# Mutating a nanobody against a DUF2007 domain

Target, a bacterial DUF2007 domain-containing protein: MDEKLVTISTHGTIMDAEIEKSLLESEGIEGFIRNLFANALYPGLLGEVELQVREEDVEKALVALGR

Starting nanobody (VHH), 126 residues: QVQLVESGGGLVQAGGSLRLSCAASGRTFILVLVGWFRQAPGKEREIVGAINLRDGSTYYADSVRGRVTISRDYAQNTVYLQMNSLKPEDTAVYYCAAGVVDIPPSRARERHFFYWGQGTQVTVSS

The site spanned a target strand (V6 to T10), a helical face (E55, V58, E59, L62), a charged patch (R34, E48, E50) and the C-terminal R67. The nanobody approached mainly through CDR3, with R27 reaching in from CDR1. Numbering is sequential along each chain rather than by an antibody scheme, and all mutations are in the binder. Every structure and binding outcome here was computed, not measured.

## F114A

F114, in CDR3, lay against target V6, E55, V58 and E59. Were the binder to take on F114A, the predicted result would be a large loss of binding. The mutant could not be placed reliably on the target. In the starting design, the ring probably helped seat CDR3 between strand and helix.

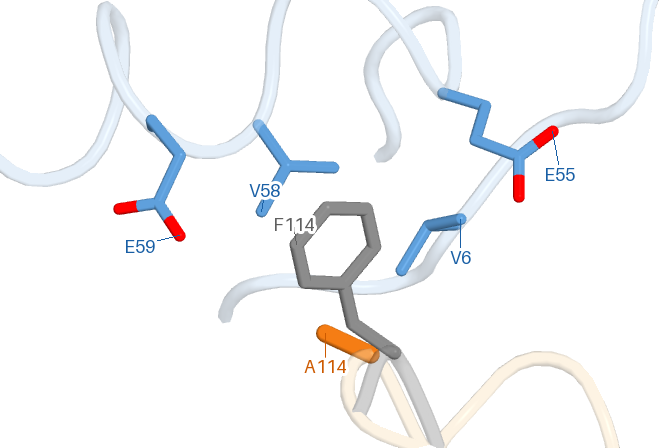
F114A laid onto the earlier pose near V6, E55, V58 and E59, with the old side chain gray, the new one orange and target residues blue. In every panel, a dashed line is a polar contact in that particular model; the text goes by what most predictions agree on, which may be fewer bonds.

## F114Y

F114Y added a hydroxyl to that same ring. After this mutation, predicted affinity was about the same. Tyrosine still met target V6, E55 and V58, though no longer E59, so it apparently filled much the same space. The starting design stayed in place.

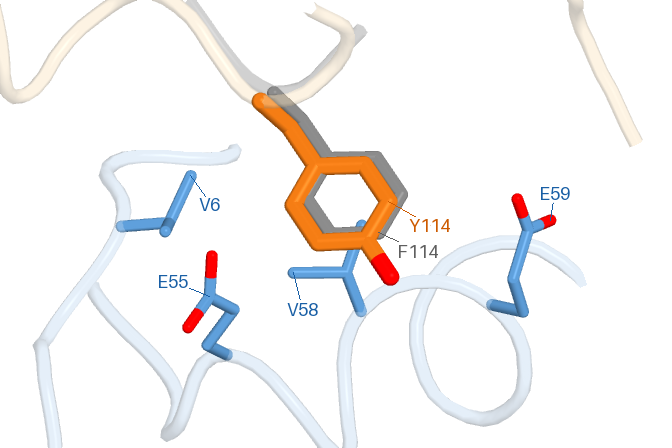
F114Y with target V6, E55, V58 and E59.

## V100Q

V100, in CDR3, rested against target L62. When V100Q was introduced, modelled binding was greatly weakened, and no dependable pose emerged. A longer, polar side chain likely made a poor partner for the leucine.

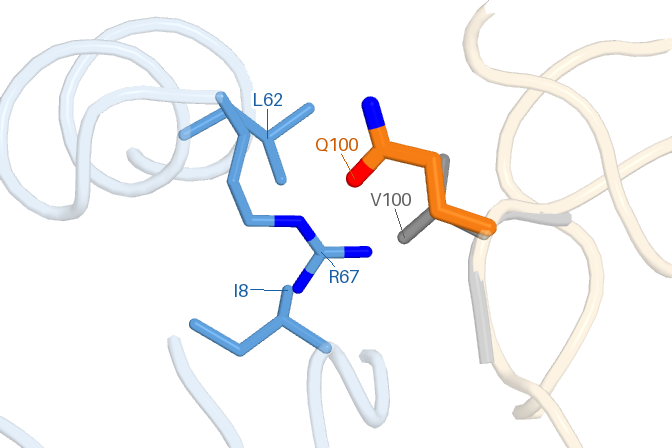
V100Q laid onto the earlier pose, with target I8, L62 and R67.

## R111V

R111, in CDR3, formed a salt bridge with target E50 and a backbone-to-backbone hydrogen bond with T7, and lay against R34 despite their like charges. The computed outcome of R111V was a large loss of engagement, with the placement left uncertain. Valine has neither the reach nor the charge to pair with E50, which probably outweighed any relief of repulsion.

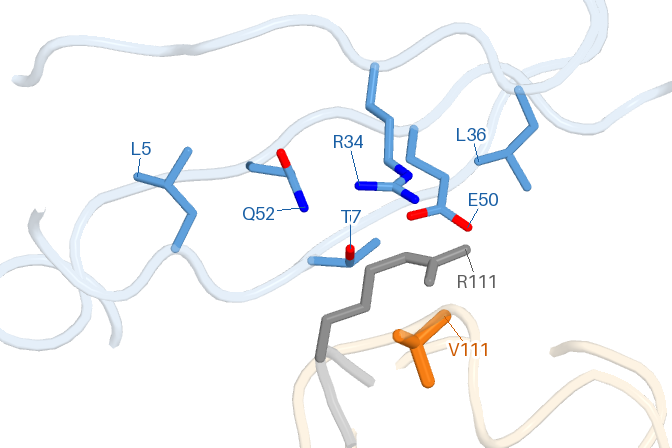
R111V laid onto the earlier pose, with target L5, T7, R34, L36, E50 and Q52.

## R107Y

R107, also in CDR3, formed a salt bridge with E48 in a target loop. Predicted affinity with R107Y was essentially unaltered. Tyrosine made no lasting contact with the target, suggesting that this salt bridge contributed little. The mutation was not kept.

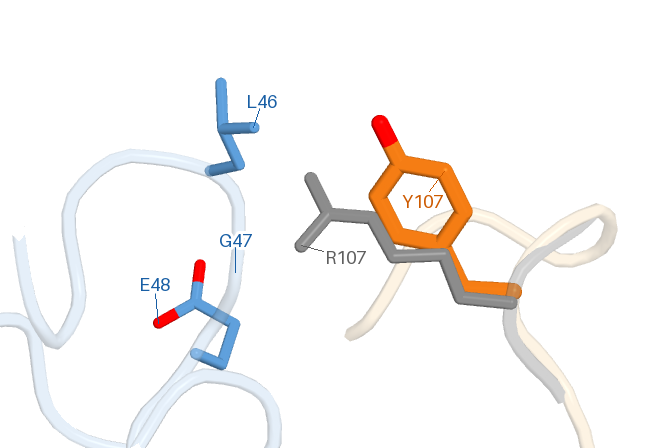
R107Y with target L46, G47 and E48.

## D55S and F113M

Neither binder D55, in CDR2, nor F113, in CDR3, had a steady contact with the target. Were the binder to take on D55S and F113M together, the expected result would be improved binding. S55 remained out of contact, and M113 only grazed target V6. These contacts did not explain the gain, and neither mutation could be credited alone. The double mutant became the best design so far.

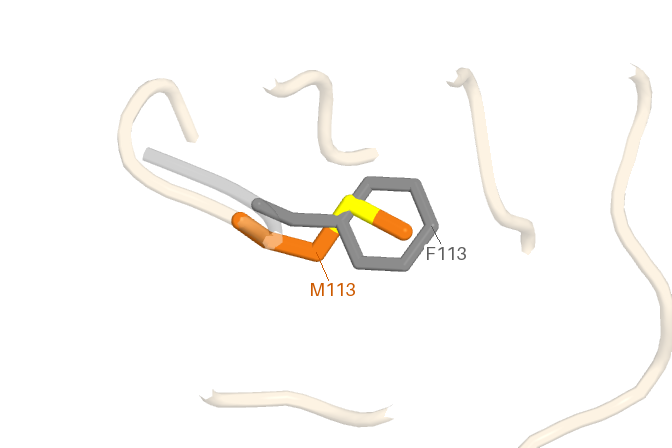
F113M, with no target residue close enough to be drawn.

## R27H

R27, in CDR1, hydrogen-bonded to the backbone of target R67. After R27H, predicted affinity was far lower, and the complex had no trustworthy arrangement. Histidine is shorter and mostly neutral, so it probably could not replace a long, positive side chain.

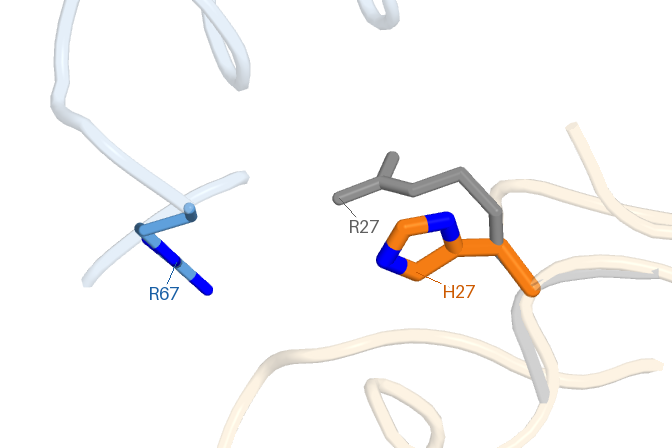
R27H laid onto the earlier pose, with target R67.

## R107P

In the best design so far, R107 only brushed target E48. When R107P was introduced, modelled binding was sharply weakened. Proline made no steady contact, and binder R27 lost its hydrogen bond to target R67. Since tyrosine had been tolerated earlier, proline's constraint on the CDR3 backbone was a likelier cause than the missing charge.

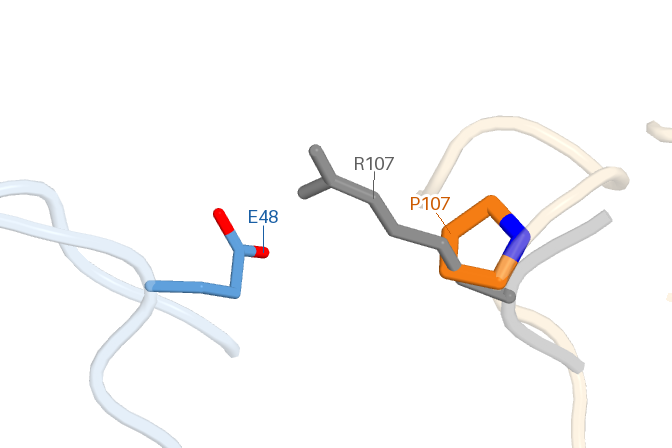
R107P with target E48.

## R27D

R27D put an acid in place of the arginine that bonded to the target's R67 backbone. The predicted outcome was a large loss of engagement, without a credible pose. Aspartate is short and cannot donate that hydrogen bond, and its charge may also have been unwelcome near the acidic target helix.

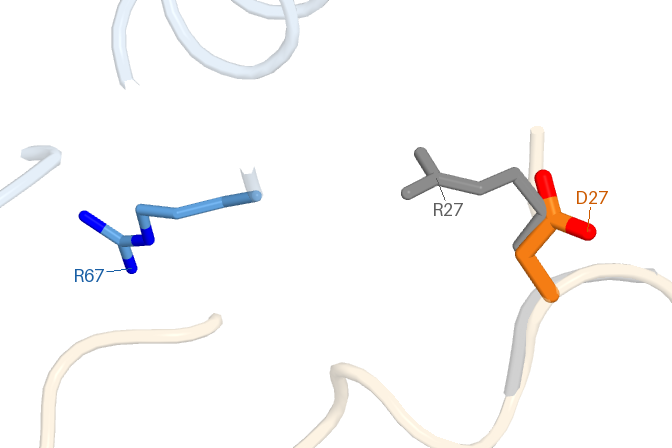
R27D laid onto the earlier pose, with target R67.

## F114A with S55 and M113 in place

F114 still lay against target V6, E55, V58 and E59 when F114A was tried in the newer background. Predicted affinity was improved, and this mutant became the best design so far.

A114 touched only V58, but the interface shifted around it. Binder R27 traded its bond to target R67 for a salt bridge with E59, binder I30 met target L62, and binder V100 gained target V58. Removing the ring apparently let the nanobody settle differently against the helix. The same mutation had been very costly in the starting design, so its effect depended on D55S, F113M or both.

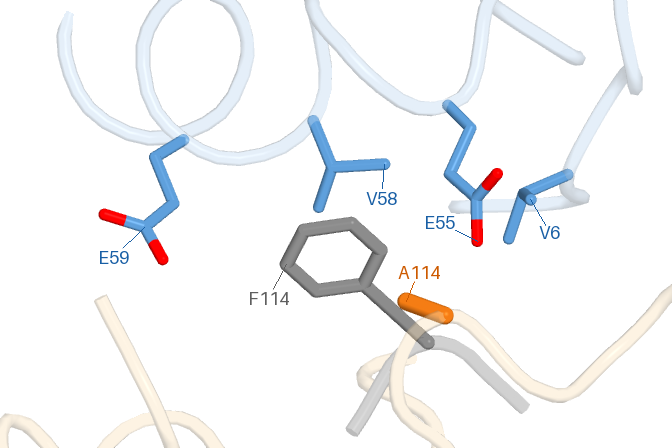
F114A with target V6, E55, V58 and E59.

## R27K

R27 now formed a salt bridge with target E59. Were the binder to take on R27K, the predicted result would be little change in binding. Lysine kept the salt bridge. Together with the histidine and aspartate results, this suggested a need for a long, positive side chain. Arginine was retained.

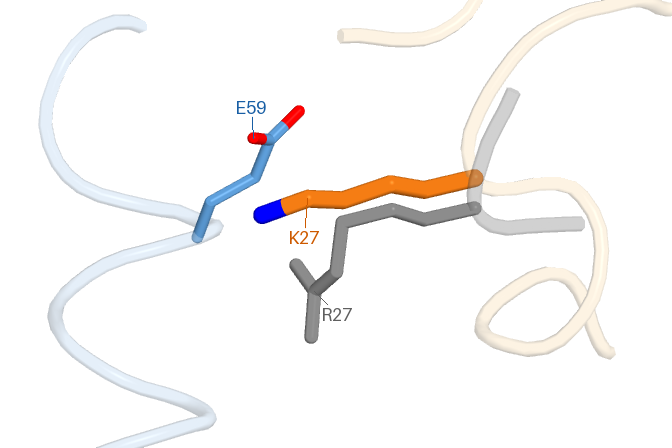
R27K with target E59.

## V101Y and E110W

In CDR3, V101 lay along target T7, I8 and S9, while E110 barely reached target K4. After V101Y and E110W, computed affinity was much lower, and the binder had no well-defined position. Tyrosine may have crowded the strand, but the effects of the two bulky replacements could not be separated.

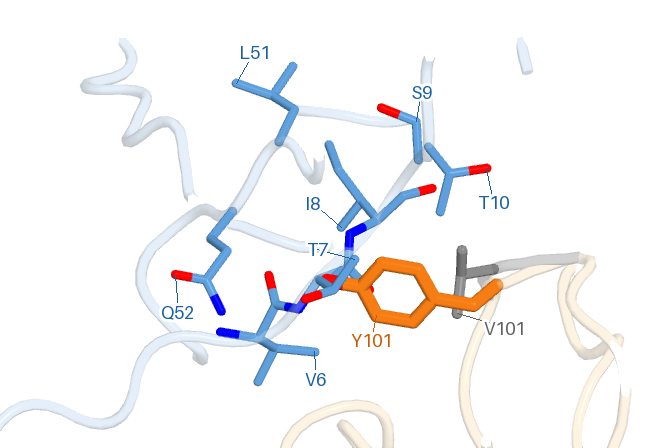
V101Y laid onto the earlier pose, with target V6 to T10, L51 and Q52.

## Y115K

Y115, in CDR3, both leaned on target E59 and hydrogen-bonded to it. When Y115K was introduced, predicted binding was greatly weakened, leaving no reliable pose. Lysine could in principle pair with glutamate, but charge apparently did not substitute for the shape of the ring and its hydroxyl.

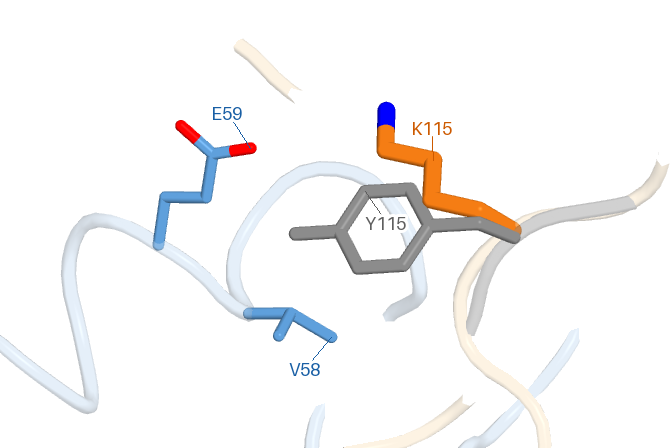
Y115K laid onto the earlier pose, with target V58 and E59.

## V100W

V100 now nestled against target I8, V58 and L62, with its backbone hydrogen-bonded to R67. The modelled outcome of V100W was a large loss of engagement.

Tryptophan touched the same hydrophobic residues and bonded to the I8 backbone, but other contacts suffered. Binder Q1 and R27 both lost target E59, with R27 returning to the R67 backbone. Binder V101 lost target S9, and binder R45 came near the like-charged target K4. The large ring probably pushed the nanobody out of its close fit.

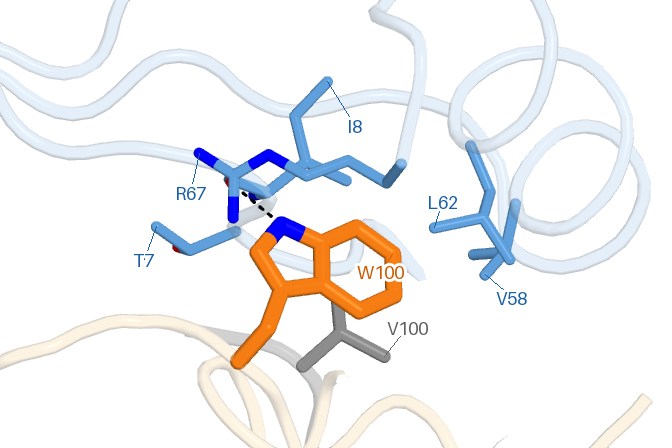
V100W with target T7, I8, V58, L62 and R67.

## Y115H

Y115H put a smaller ring in place of the tyrosine that held target E59. Predicted affinity was severely compromised. Histidine only skimmed E59, binder I30 lost target L62, and binder V100 lost both target V58 and its backbone bond to R67. Tyrosine's reach seemed to support the neighboring contacts as well as its own.

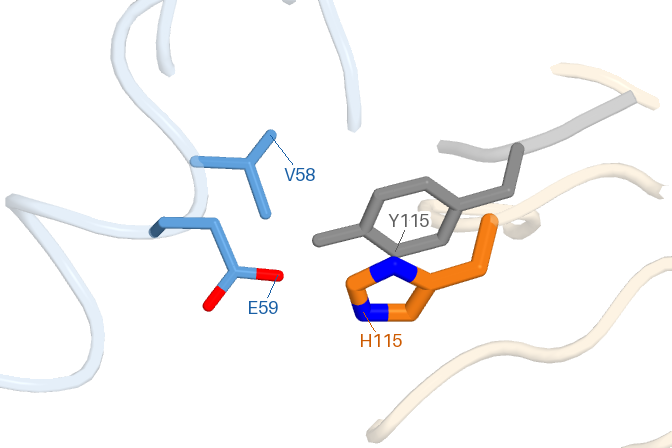
Y115H with target V58 and E59.

## V100T

V100T swapped a methyl for a hydroxyl in the side chain facing target I8, V58 and L62. Were the binder to take it on, the expected result would be a large loss of binding. No convincing pose was found. Threonine is close to valine in shape, so polarity was the likely problem, as with glutamine.

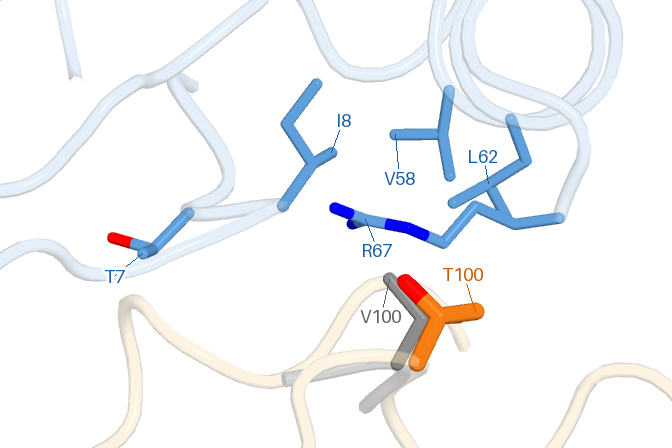
V100T laid onto the earlier pose, with target T7, I8, V58, L62 and R67.

## E110Y and Y115R

Binder E110 lightly touched target K4, and Y115 held target E59. After E110Y and Y115R, predicted affinity was far lower, and the placement was unresolved. Losing Y115 would fit the lysine and histidine results, although E110Y may have contributed.

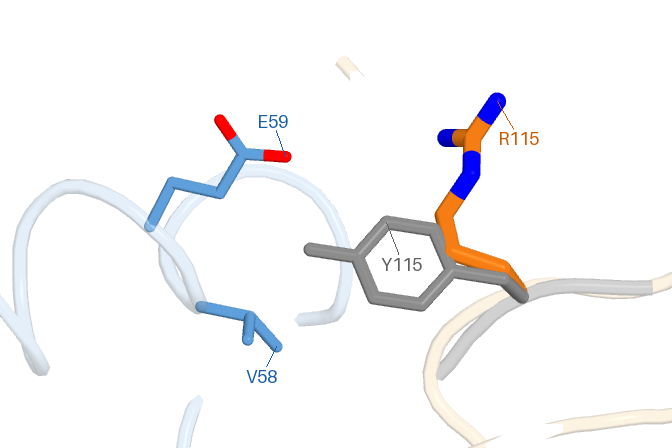
Y115R laid onto the earlier pose, with target V58 and E59.

## I30R and Y115F

I30, in CDR1, rested on target L62, while Y115 bonded to target E59. When I30R and Y115F were introduced, computed binding was greatly weakened, with no secure pose. One mutation put a charge beside a leucine and the other removed a hydrogen-bonding hydroxyl. Either could have been responsible.

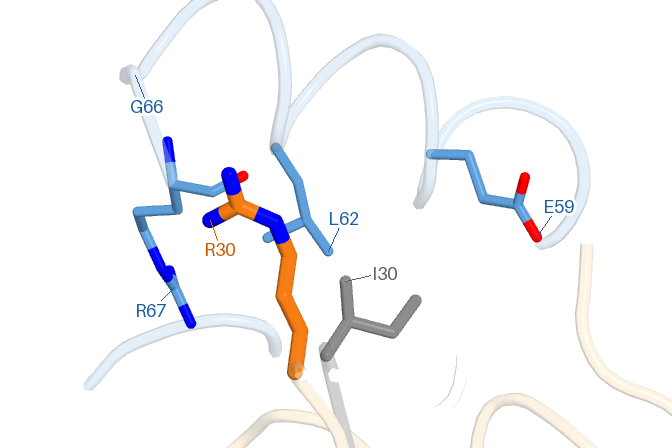
I30R laid onto the earlier pose, with target E59, L62, G66 and R67.

## R107Y with S55, M113 and A114 in place

R107 now hydrogen-bonded to the backbone of target G47. The predicted outcome of R107Y in this background was a loss of engagement, though milder than with proline. Tyrosine again made no steady contact, while binder R111 gained packing against target E50. The G47 bond may have mattered more in this pose than the E48 salt bridge had at the start.

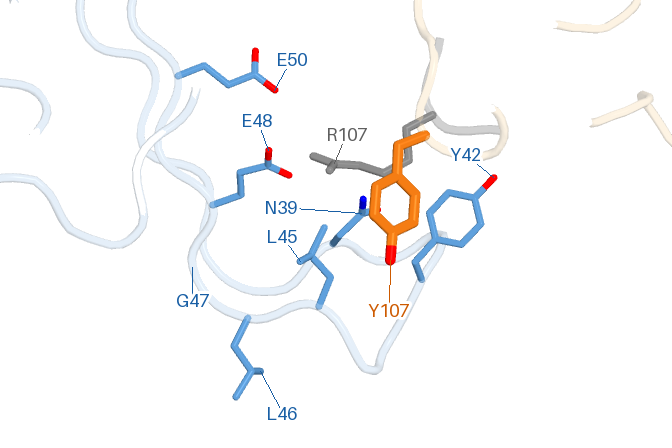
R107Y with target N39, Y42, L45, L46, G47, E48 and E50.

## The best design and what the target wants

The best design carried D55S, F113M and F114A. It had a confidently modelled interface and was predicted to bind far better than the start.

Final sequence: QVQLVESGGGLVQAGGSLRLSCAASGRTFILVLVGWFRQAPGKEREIVGAINLRSGSTYYADSVRGRVTISRDYAQNTVYLQMNSLKPEDTAVYYCAAGVVDIPPSRARERHMAYWGQGTQVTVSS

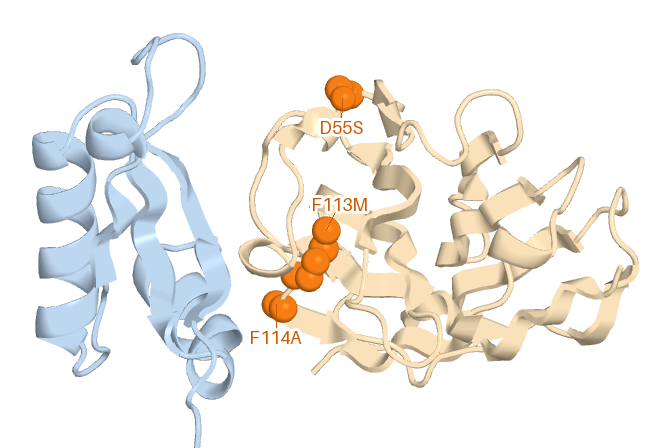
The final complex, with the target pale blue, the binder pale orange and side chains that differ from the start as orange spheres.

The predictions favored a small, nonpolar side chain at binder position 100, facing target I8, V58 and L62, with binder I30 also covering L62. Around target E59, they favored tyrosine at binder position 115 and arginine or lysine at 27.

Along the target strand, the favored design kept V101 against T7 to S9, with R111 and H112 each linking T7 to E50. Of these, only R111 was mutated alone, and the result favored its long, positive side chain. Arginine was also preferred at binder position 107, where it reached the target's G47 backbone.

The predictions argued against polarity or bulk at 100, short or acidic residues at 27, proline at 107 and every tested replacement of Y115. At 114, they favored an aromatic ring in the starting design and alanine once S55 and M113 were present, so the preference there needs rechecking whenever the rest of the binder changes.